Fitting a nanobody to a bacterial PIN domain protein

The site on this bacterial PIN domain-containing protein poses a mixed chemical problem. Greasy side chains, which are favorable to bury, lie beside charged groups and backbone atoms that need partners when water leaves. A nanobody has to accommodate them all with its CDR loops.

The target sequence is: MSYLVDTNILLRLVQKSSPMHVDTQRAIFLLKQQGELLYIIPQNIIEFWAVCTRPINSNGLGISISEAVKTSEQLKKIFILQLDTPGIFGEWESLIVQYQVMGKKVHDTRLVAAMATHKITHLLTFNVDDFQRFSEIIVVDPRTLTS

The starting nanobody is: EVQLQASGGGLVQAGGSLRLSCAASGRTSGIPAMAWFRQAPGKEREFVTAIVRRLGVTSYTDSVKGRFTISRDNAKNTVYLEMNSLKPEDTAVYYCATLIGTARGPFGSPESYNYWGQGTQVTVSS

Co-folded model of the target and the binder:
Amino acid sequence: MSYLVDTNILLRLVQKSSPMHVDTQRAIFLLKQQGELLYIIPQNIIEFWAVCTRPINSNGLGISISEAVKTSEQLKKIFILQLDTPGIFGEWESLIVQYQVMGKKVHDTRLVAAMATHKITHLLTFNVDDFQRFSEIIVVDPRTLTS
Amino acid sequence: EVQLQASGGGLVQAGGSLRLSCAASGRTSGIPAMAWFRQAPGKEREFVTAIVRRLGVTSYTDSVKGRFTISRDNAKNTVYLEMNSLKPEDTAVYYCATLIGTARGPFGSPESYNYWGQGTQVTVSS
Repeated sequence: MSYLVDTNILLRLVQKSSPMHVDTQRAIFLLKQQGELLYIIPQNIIEFWAVCTRPINSNGLGISISEAVKTSEQLKKIFILQLDTPGIFGEWESLIVQYQVMGKKVHDTRLVAAMATHKITHLLTFNVDDFQRFSEIIVVDPRTLTS
Repeated sequence: EVQLQASGGGLVQAGGSLRLSCAASGRTSGIPAMAWFRQAPGKEREFVTAIVRRLGVTSYTDSVKGRFTISRDNAKNTVYLEMNSLKPEDTAVYYCATLIGTARGPFGSPESYNYWGQGTQVTVSS
């Protein structure tokens, strides 16, 4: 089985001061120890970059471009980057109709479309409620992974 | 609530075959995965195989690879386990399990599944 690592996991991994940092490290360590493959997709890196370079007073990390490059390269060494393929858009169109997705939730649905196309089965995320409706995937909260 | 009913167990000679089925009923929408576990007398329940229902992705424990095949009929909310080349060490109660909501623990771990069937006995004579 395989895991897609959501953007909020990447953020908590690099934010050592976050209260969720320890849960994030433990979850990643446990999954790697079990031999699980941990993936990211371009959407994750793009969203991570946006938050990292956004000012702190606008709910970002306020880091420089050079630091964002360095950090993104480190994430690609930890996780396997699965690039977009032509089938993802068609899968996304099917999913938004099937689940009647509206508004900004269409972006979460695109992440599910990428998972379905790549046959990635599990999503590691703190935003579990946002993904519960999608029966194509198994949603995993890092806080519930134990020993 | 989801109810799981496993069936198809029985007594078979070594080298023989059996087909198990696990039917889900009740609130079955949103079931992403169904799995088979087995428990031999005096042993812990162990992972056998699972399928991610919509994606069709399968996983097998090493001791059954090439002998067992999991399949699904999504219209009937049913999974099947074709067991071939059975060995005495395959003797166990076979349980089907499913997950609704968030998974706890690794995929091959019993705590990842929150609904369980009653089980069906498989006995392989030498």

Every structure and binding outcome here is computed, and none is measured. Numbering runs sequentially along each chain rather than following an antibody scheme. Mutations are always in the nanobody, and each design is made from and compared with the baseline, the best design so far.

Problem: Nanobody R54, in CDR2, forms a salt bridge with target E136 and a hydrogen bond to target S135. Does predicted binding go up, go down or stay flat after R54M?

Solution: Down. Methionine still lies against target E136, but the salt bridge and hydrogen bond vanish, and nanobody L55 also loses touch with E136. Length without charge seems a poor match for this acidic spot. The baseline stays.

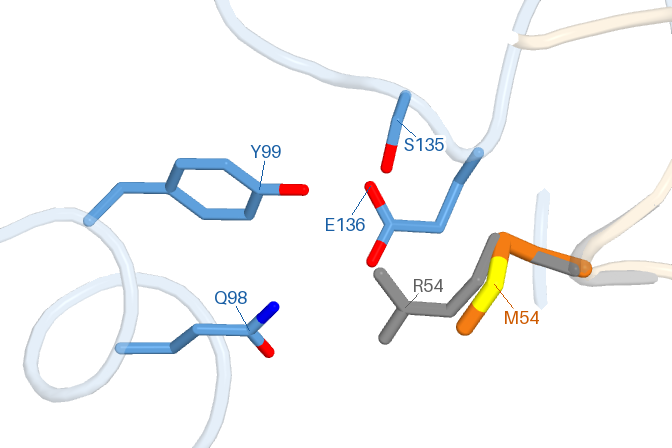
R54M beside target Y99, S135 and E136, with the old side chain gray, the new one orange and target residues blue. Each close-up shows one of several predicted models, with close polar atoms joined by dashes; some don't hold up in repeat predictions, and the text doesn't count them.

Problem: Nanobody T58 in CDR2 grazes target M1, and R104 in CDR3 grazes target T144. Would we regret ordering T58I/R104D?

Solution: Probably, since predicted binding is far worse and no reliable pose emerges. Such light contacts do not explain the loss. Reversing a charge near target D141 might contribute, but either mutation could be responsible. We keep neither.

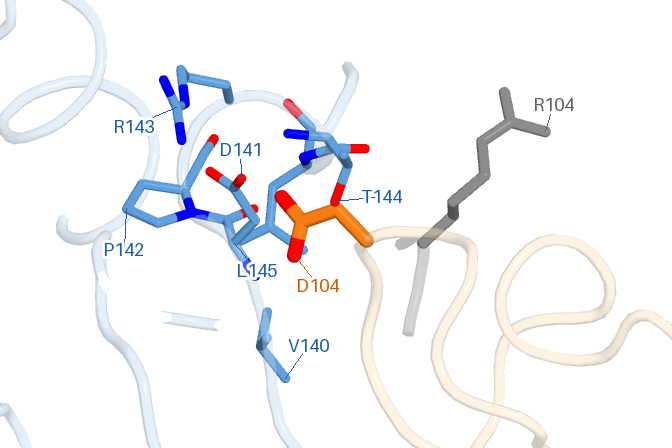
R104D overlaid on the baseline pose, near target D141, R143 and T144.

Problem: Nanobody L55 in CDR2 rests against target A116, T121 and E136, and its backbone hydrogen-bonds to target K119. Is L55H a good idea or a bad one?

Solution: A bad one: predicted binding drops sharply, and the nanobody can no longer be placed with confidence. A flat, polar ring probably fits poorly in the space leucine fills. Leucine stays.

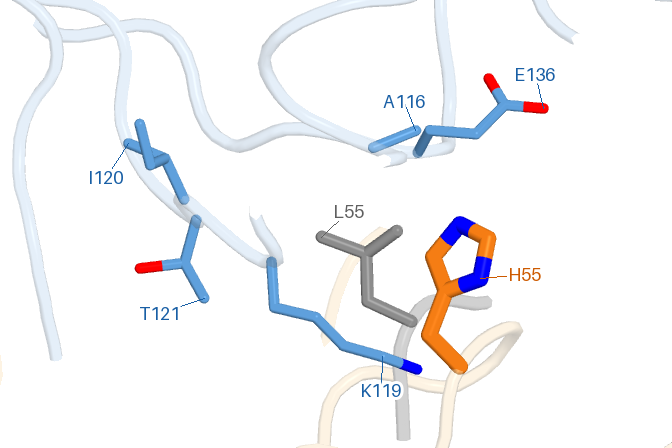
L55H overlaid on the baseline pose, among target A116, K119, T121 and E136.

Problem: Nanobody P106 in CDR3 touches target Q34. Which way does predicted binding move after P106F?

Solution: Up. Phenylalanine keeps Q34 and reaches target L30, L31 and L145, apparently covering a hydrophobic patch beyond proline's reach. The backbone hydrogen bond to target T144 passes from nanobody A103 to G105, and nanobody R54 gains a hydrogen bond to target Y99. P106F joins the baseline.

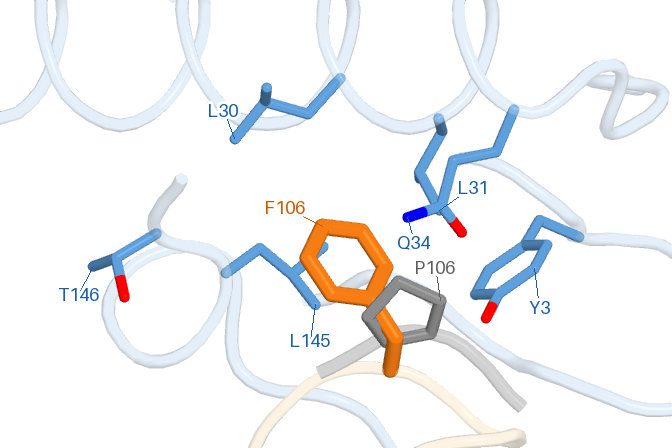
P106F with target L30, L31, Q34 and L145.

Problem: Nanobody A33 in CDR1 sits against target I138, while R104 only brushes target T144. Is A33P/R104I an order we would regret?

Solution: Probably, as modelled binding is much worse, with no trustworthy pose. Proline could distort the backbone beside target I138, or arginine could matter more than its contacts suggest. This pair cannot tell us which, and we drop both.

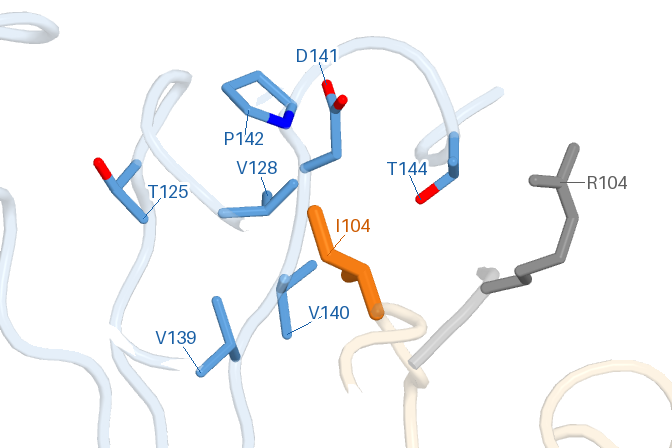
R104I overlaid on the baseline pose, near target V140, D141 and T144.

Problem: Nanobody R54 now hydrogen-bonds to target Y99 and S135 and pairs with target E136. What about R54T, good idea or bad?

Solution: Bad, because predicted affinity falls. Threonine retains only its packing against E136. With methionine also falling short, the likely lesson is that this position needs both reach and positive charge. The baseline is unchanged.

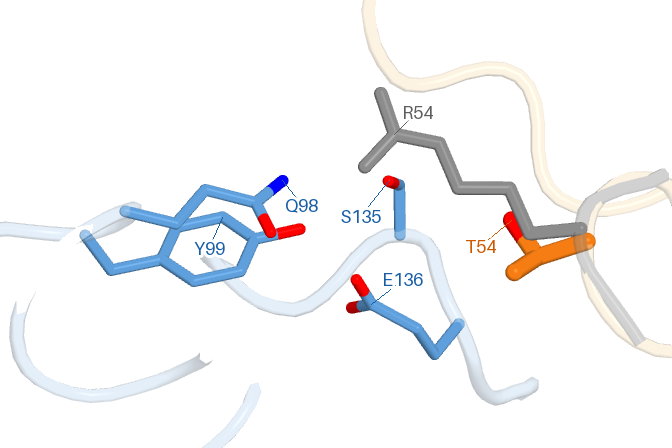
R54T with target Y99, S135 and E136.

Problem: In CDR3, nanobody A103 makes a backbone-to-backbone hydrogen bond with target V139, and G108 has no lasting target contact. Is predicted binding up, down or flat after A103L/G108N?

Solution: Up. L103 preserves the backbone bond and adds packing against target I138 and V140, while N108 only skims target Q34. Nanobody R104 settles against target T144, although R54 loses its hydrogen bonds to target Y99 and S135, and nanobody V57 leaves target M1. Covering the hydrophobic strand is a plausible benefit, but neither mutation is tested alone. Both enter the baseline.

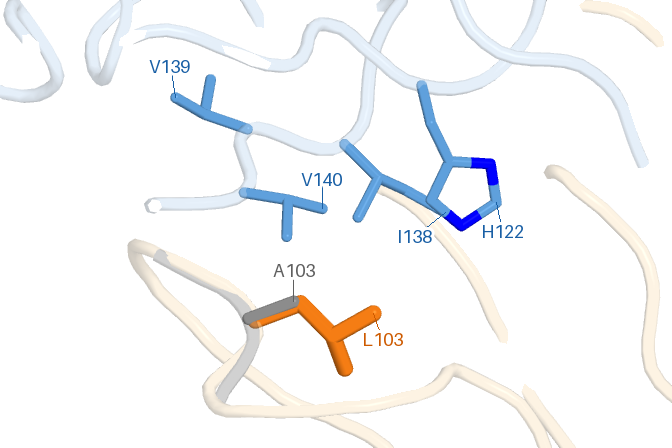
A103L with target H122, I138, V139 and V140.

Problem: Nanobody L103 now lies across target I138 and V140, with its backbone bonded to target V139. Would ordering L103Q bring regret?

Solution: Not really, since predicted binding is about the same. Glutamine keeps those contacts and hydrogen-bonds to target H122. Nanobody R54 regains its bond to target S135, but nanobody T102 loses target V140 and nanobody F107 loses H122. Gains and losses may cancel, and the position evidently tolerates a neutral polar tip. The baseline keeps leucine.

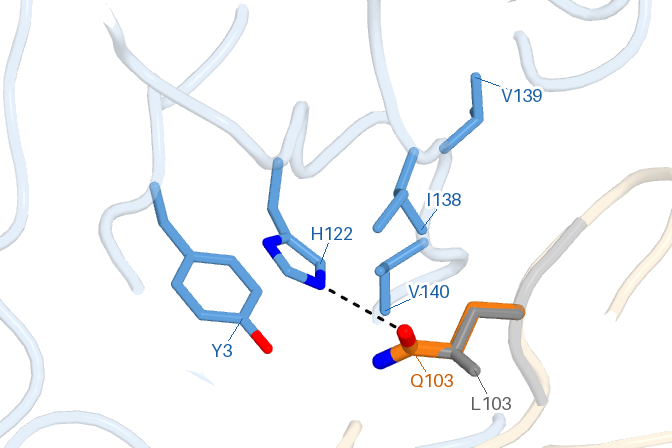
L103Q with target H122, I138, V139 and V140.

Problem: Nanobody S59 in CDR2 touches target M1, and the backbone of G105 in CDR3 hydrogen-bonds to target T144. Good idea or bad to try S59G/G105W?

Solution: Bad. Computed binding falls steeply, and no convincing arrangement is found. Tryptophan may crowd a place where the backbone approaches the target closely, though removing the serine side chain could also hurt. Neither is kept.

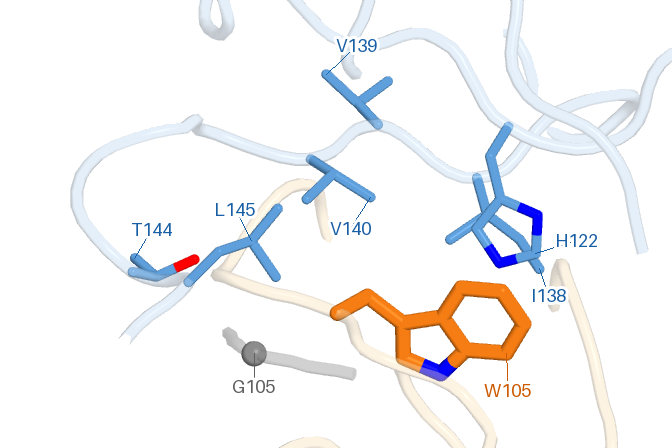
G105W overlaid on the baseline pose, near target V140, T144 and L145.

Problem: Nanobody F106 covers target L30, L31, Q34 and L145. Where does predicted binding go after F106L?

Solution: Down. Leucine picks up target S147 but loses L31. Nanobody G105 also loses its bond to target T144, and nanobody T102 its contact with target V128. The broad ring probably fills this patch better than leucine or proline, so phenylalanine stays.

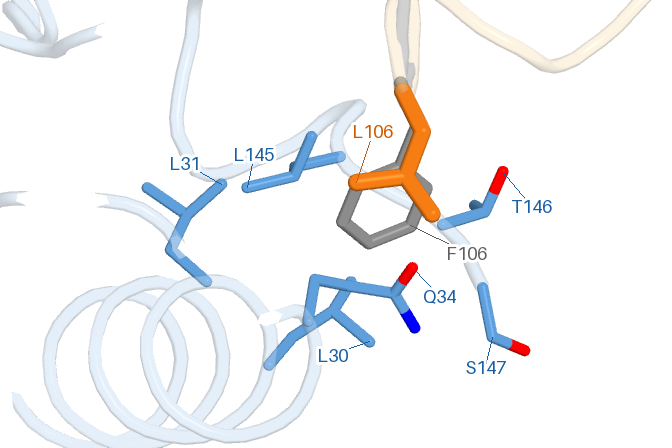
F106L with target L30, L31, Q34, L145 and S147.

Problem: In CDR2, nanobody V52 nestles against target M1 and T121, and S59 also meets M1. Would we be sorry to order V52Q/S59Y?

Solution: Probably, for predicted binding is far weaker and the pose becomes uncertain. Both replacements are larger, so crowding around target M1 is plausible, without singling out either. The baseline stands.

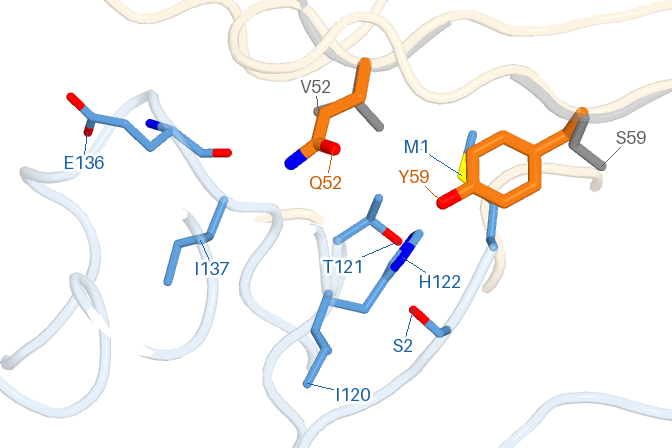
V52Q/S59Y overlaid on the baseline pose, near target M1, T121 and H122.

Problem: Nanobody L55 now lies against target A116, K119 and T121, still backbone-bonded to K119, and nanobody R104 rests on target T144. Is L55I/R104L a good idea or a bad one?

Solution: A bad one. Expected binding drops a long way, leaving no dependable pose. Isoleucine branches closer to the backbone than leucine and may fit poorly, but the lost arginine could equally be the cause. We discard the pair.

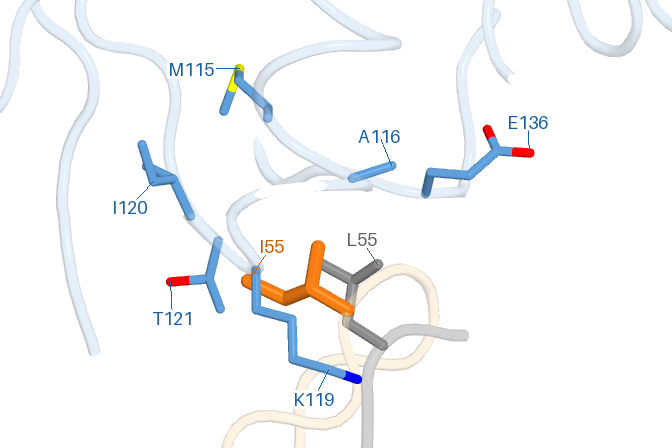
L55I overlaid on the baseline pose, among target A116, K119 and T121.

Problem: Nanobody V52 contacts target M1 and T121, while L103 covers target I138 and V140 and bonds to the backbone of target V139. Up, down or flat for predicted binding after V52R/L103D?

Solution: Far down, with no credible placement of the nanobody. Each mutation puts a charge where a hydrocarbon side chain was packed, and stripping water from either charge could be costly. Neither goes forward.

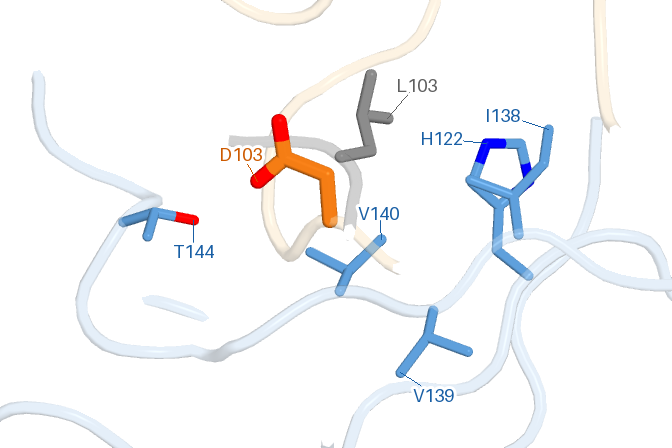
L103D overlaid on the baseline pose, near target H122, I138 and V140.

Problem: Nanobody R54 retains its salt bridge with target E136. In CDR3, T102 touches target V128 and V140 and hydrogen-bonds to target Q132. Would we regret ordering R54K/T102V?

Solution: No, predicted binding improves. K54 keeps the salt bridge, packs against target S135 and E136, and hydrogen-bonds to target Y99 and S135. V102 keeps only target V128. Lysine fits the inferred need for a long cation, and valine may suit its nonpolar neighbor, but we cannot divide the credit. Both join the baseline.

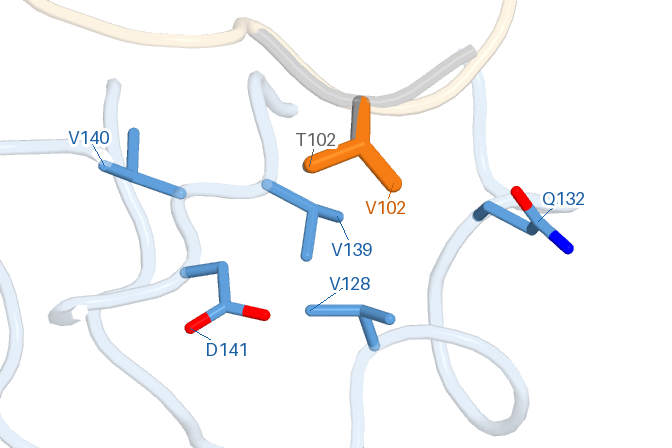
T102V with target V128, Q132 and V140.

Problem: Nanobody I31 in CDR1 makes only glancing contact with target S135. Is I31V a good idea or a bad one?

Solution: Neither, really, as predicted binding holds about steady. Valine grazes S135 too, so the missing carbon probably does little at the interface. The baseline keeps isoleucine.

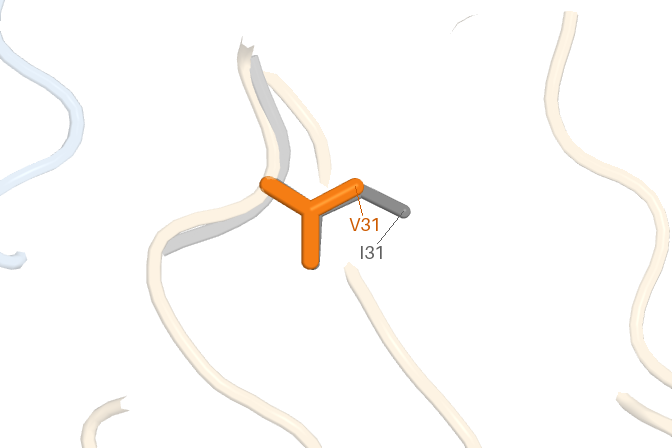
I31V, with no target residue near enough to be drawn.

The best design overall carries R54K/T102V/A103L/P106F/G108N. It is predicted to bind far better than the start, and its interface is modelled with confidence.

Its sequence is: EVQLQASGGGLVQAGGSLRLSCAASGRTSGIPAMAWFRQAPGKEREFVTAIVRKLGVTSYTDSVKGRFTISRDNAKNTVYLEMNSLKPEDTAVYYCATLIGVLRGFFNSPESYNYWGQGTQVTVSS

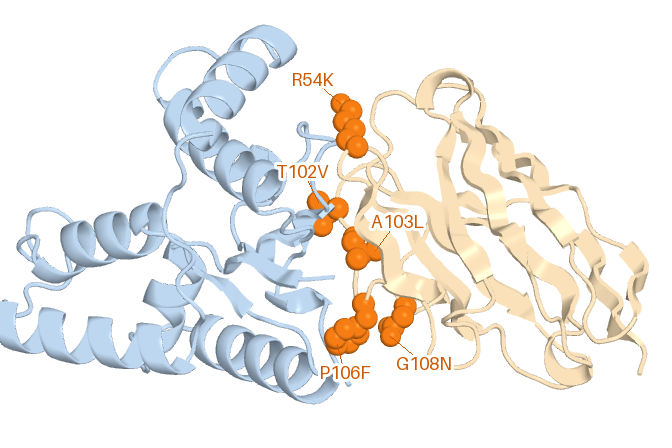
The final complex, with the target pale blue, the nanobody pale orange and side chains that differ from the start as orange spheres.

What does this target want? In CDR3, the predictions favor an aromatic ring at nanobody position 106, over target L30, L31 and L145, and leucine or glutamine at 103, over target I138 and V140. The backbone at 103 and G105 bonds to target V139 and T144, respectively. Nanobody V102 meets target V128, nanobody F107 meets target M1 and H122, and CDR1 residues P32 and A33 also cover target I138. In CDR2, the predictions favor a long, positive side chain at 54 facing target E136, with leucine at 55 against target A116, K119 and T121.

They disfavor methionine or threonine at 54, histidine at 55 and smaller side chains at 106. More tentatively, because the evidence comes from paired mutations, they favor keeping nanobody A33, S59 and R104 and avoiding bulk at 52 and 105 or charge at 52 and 103.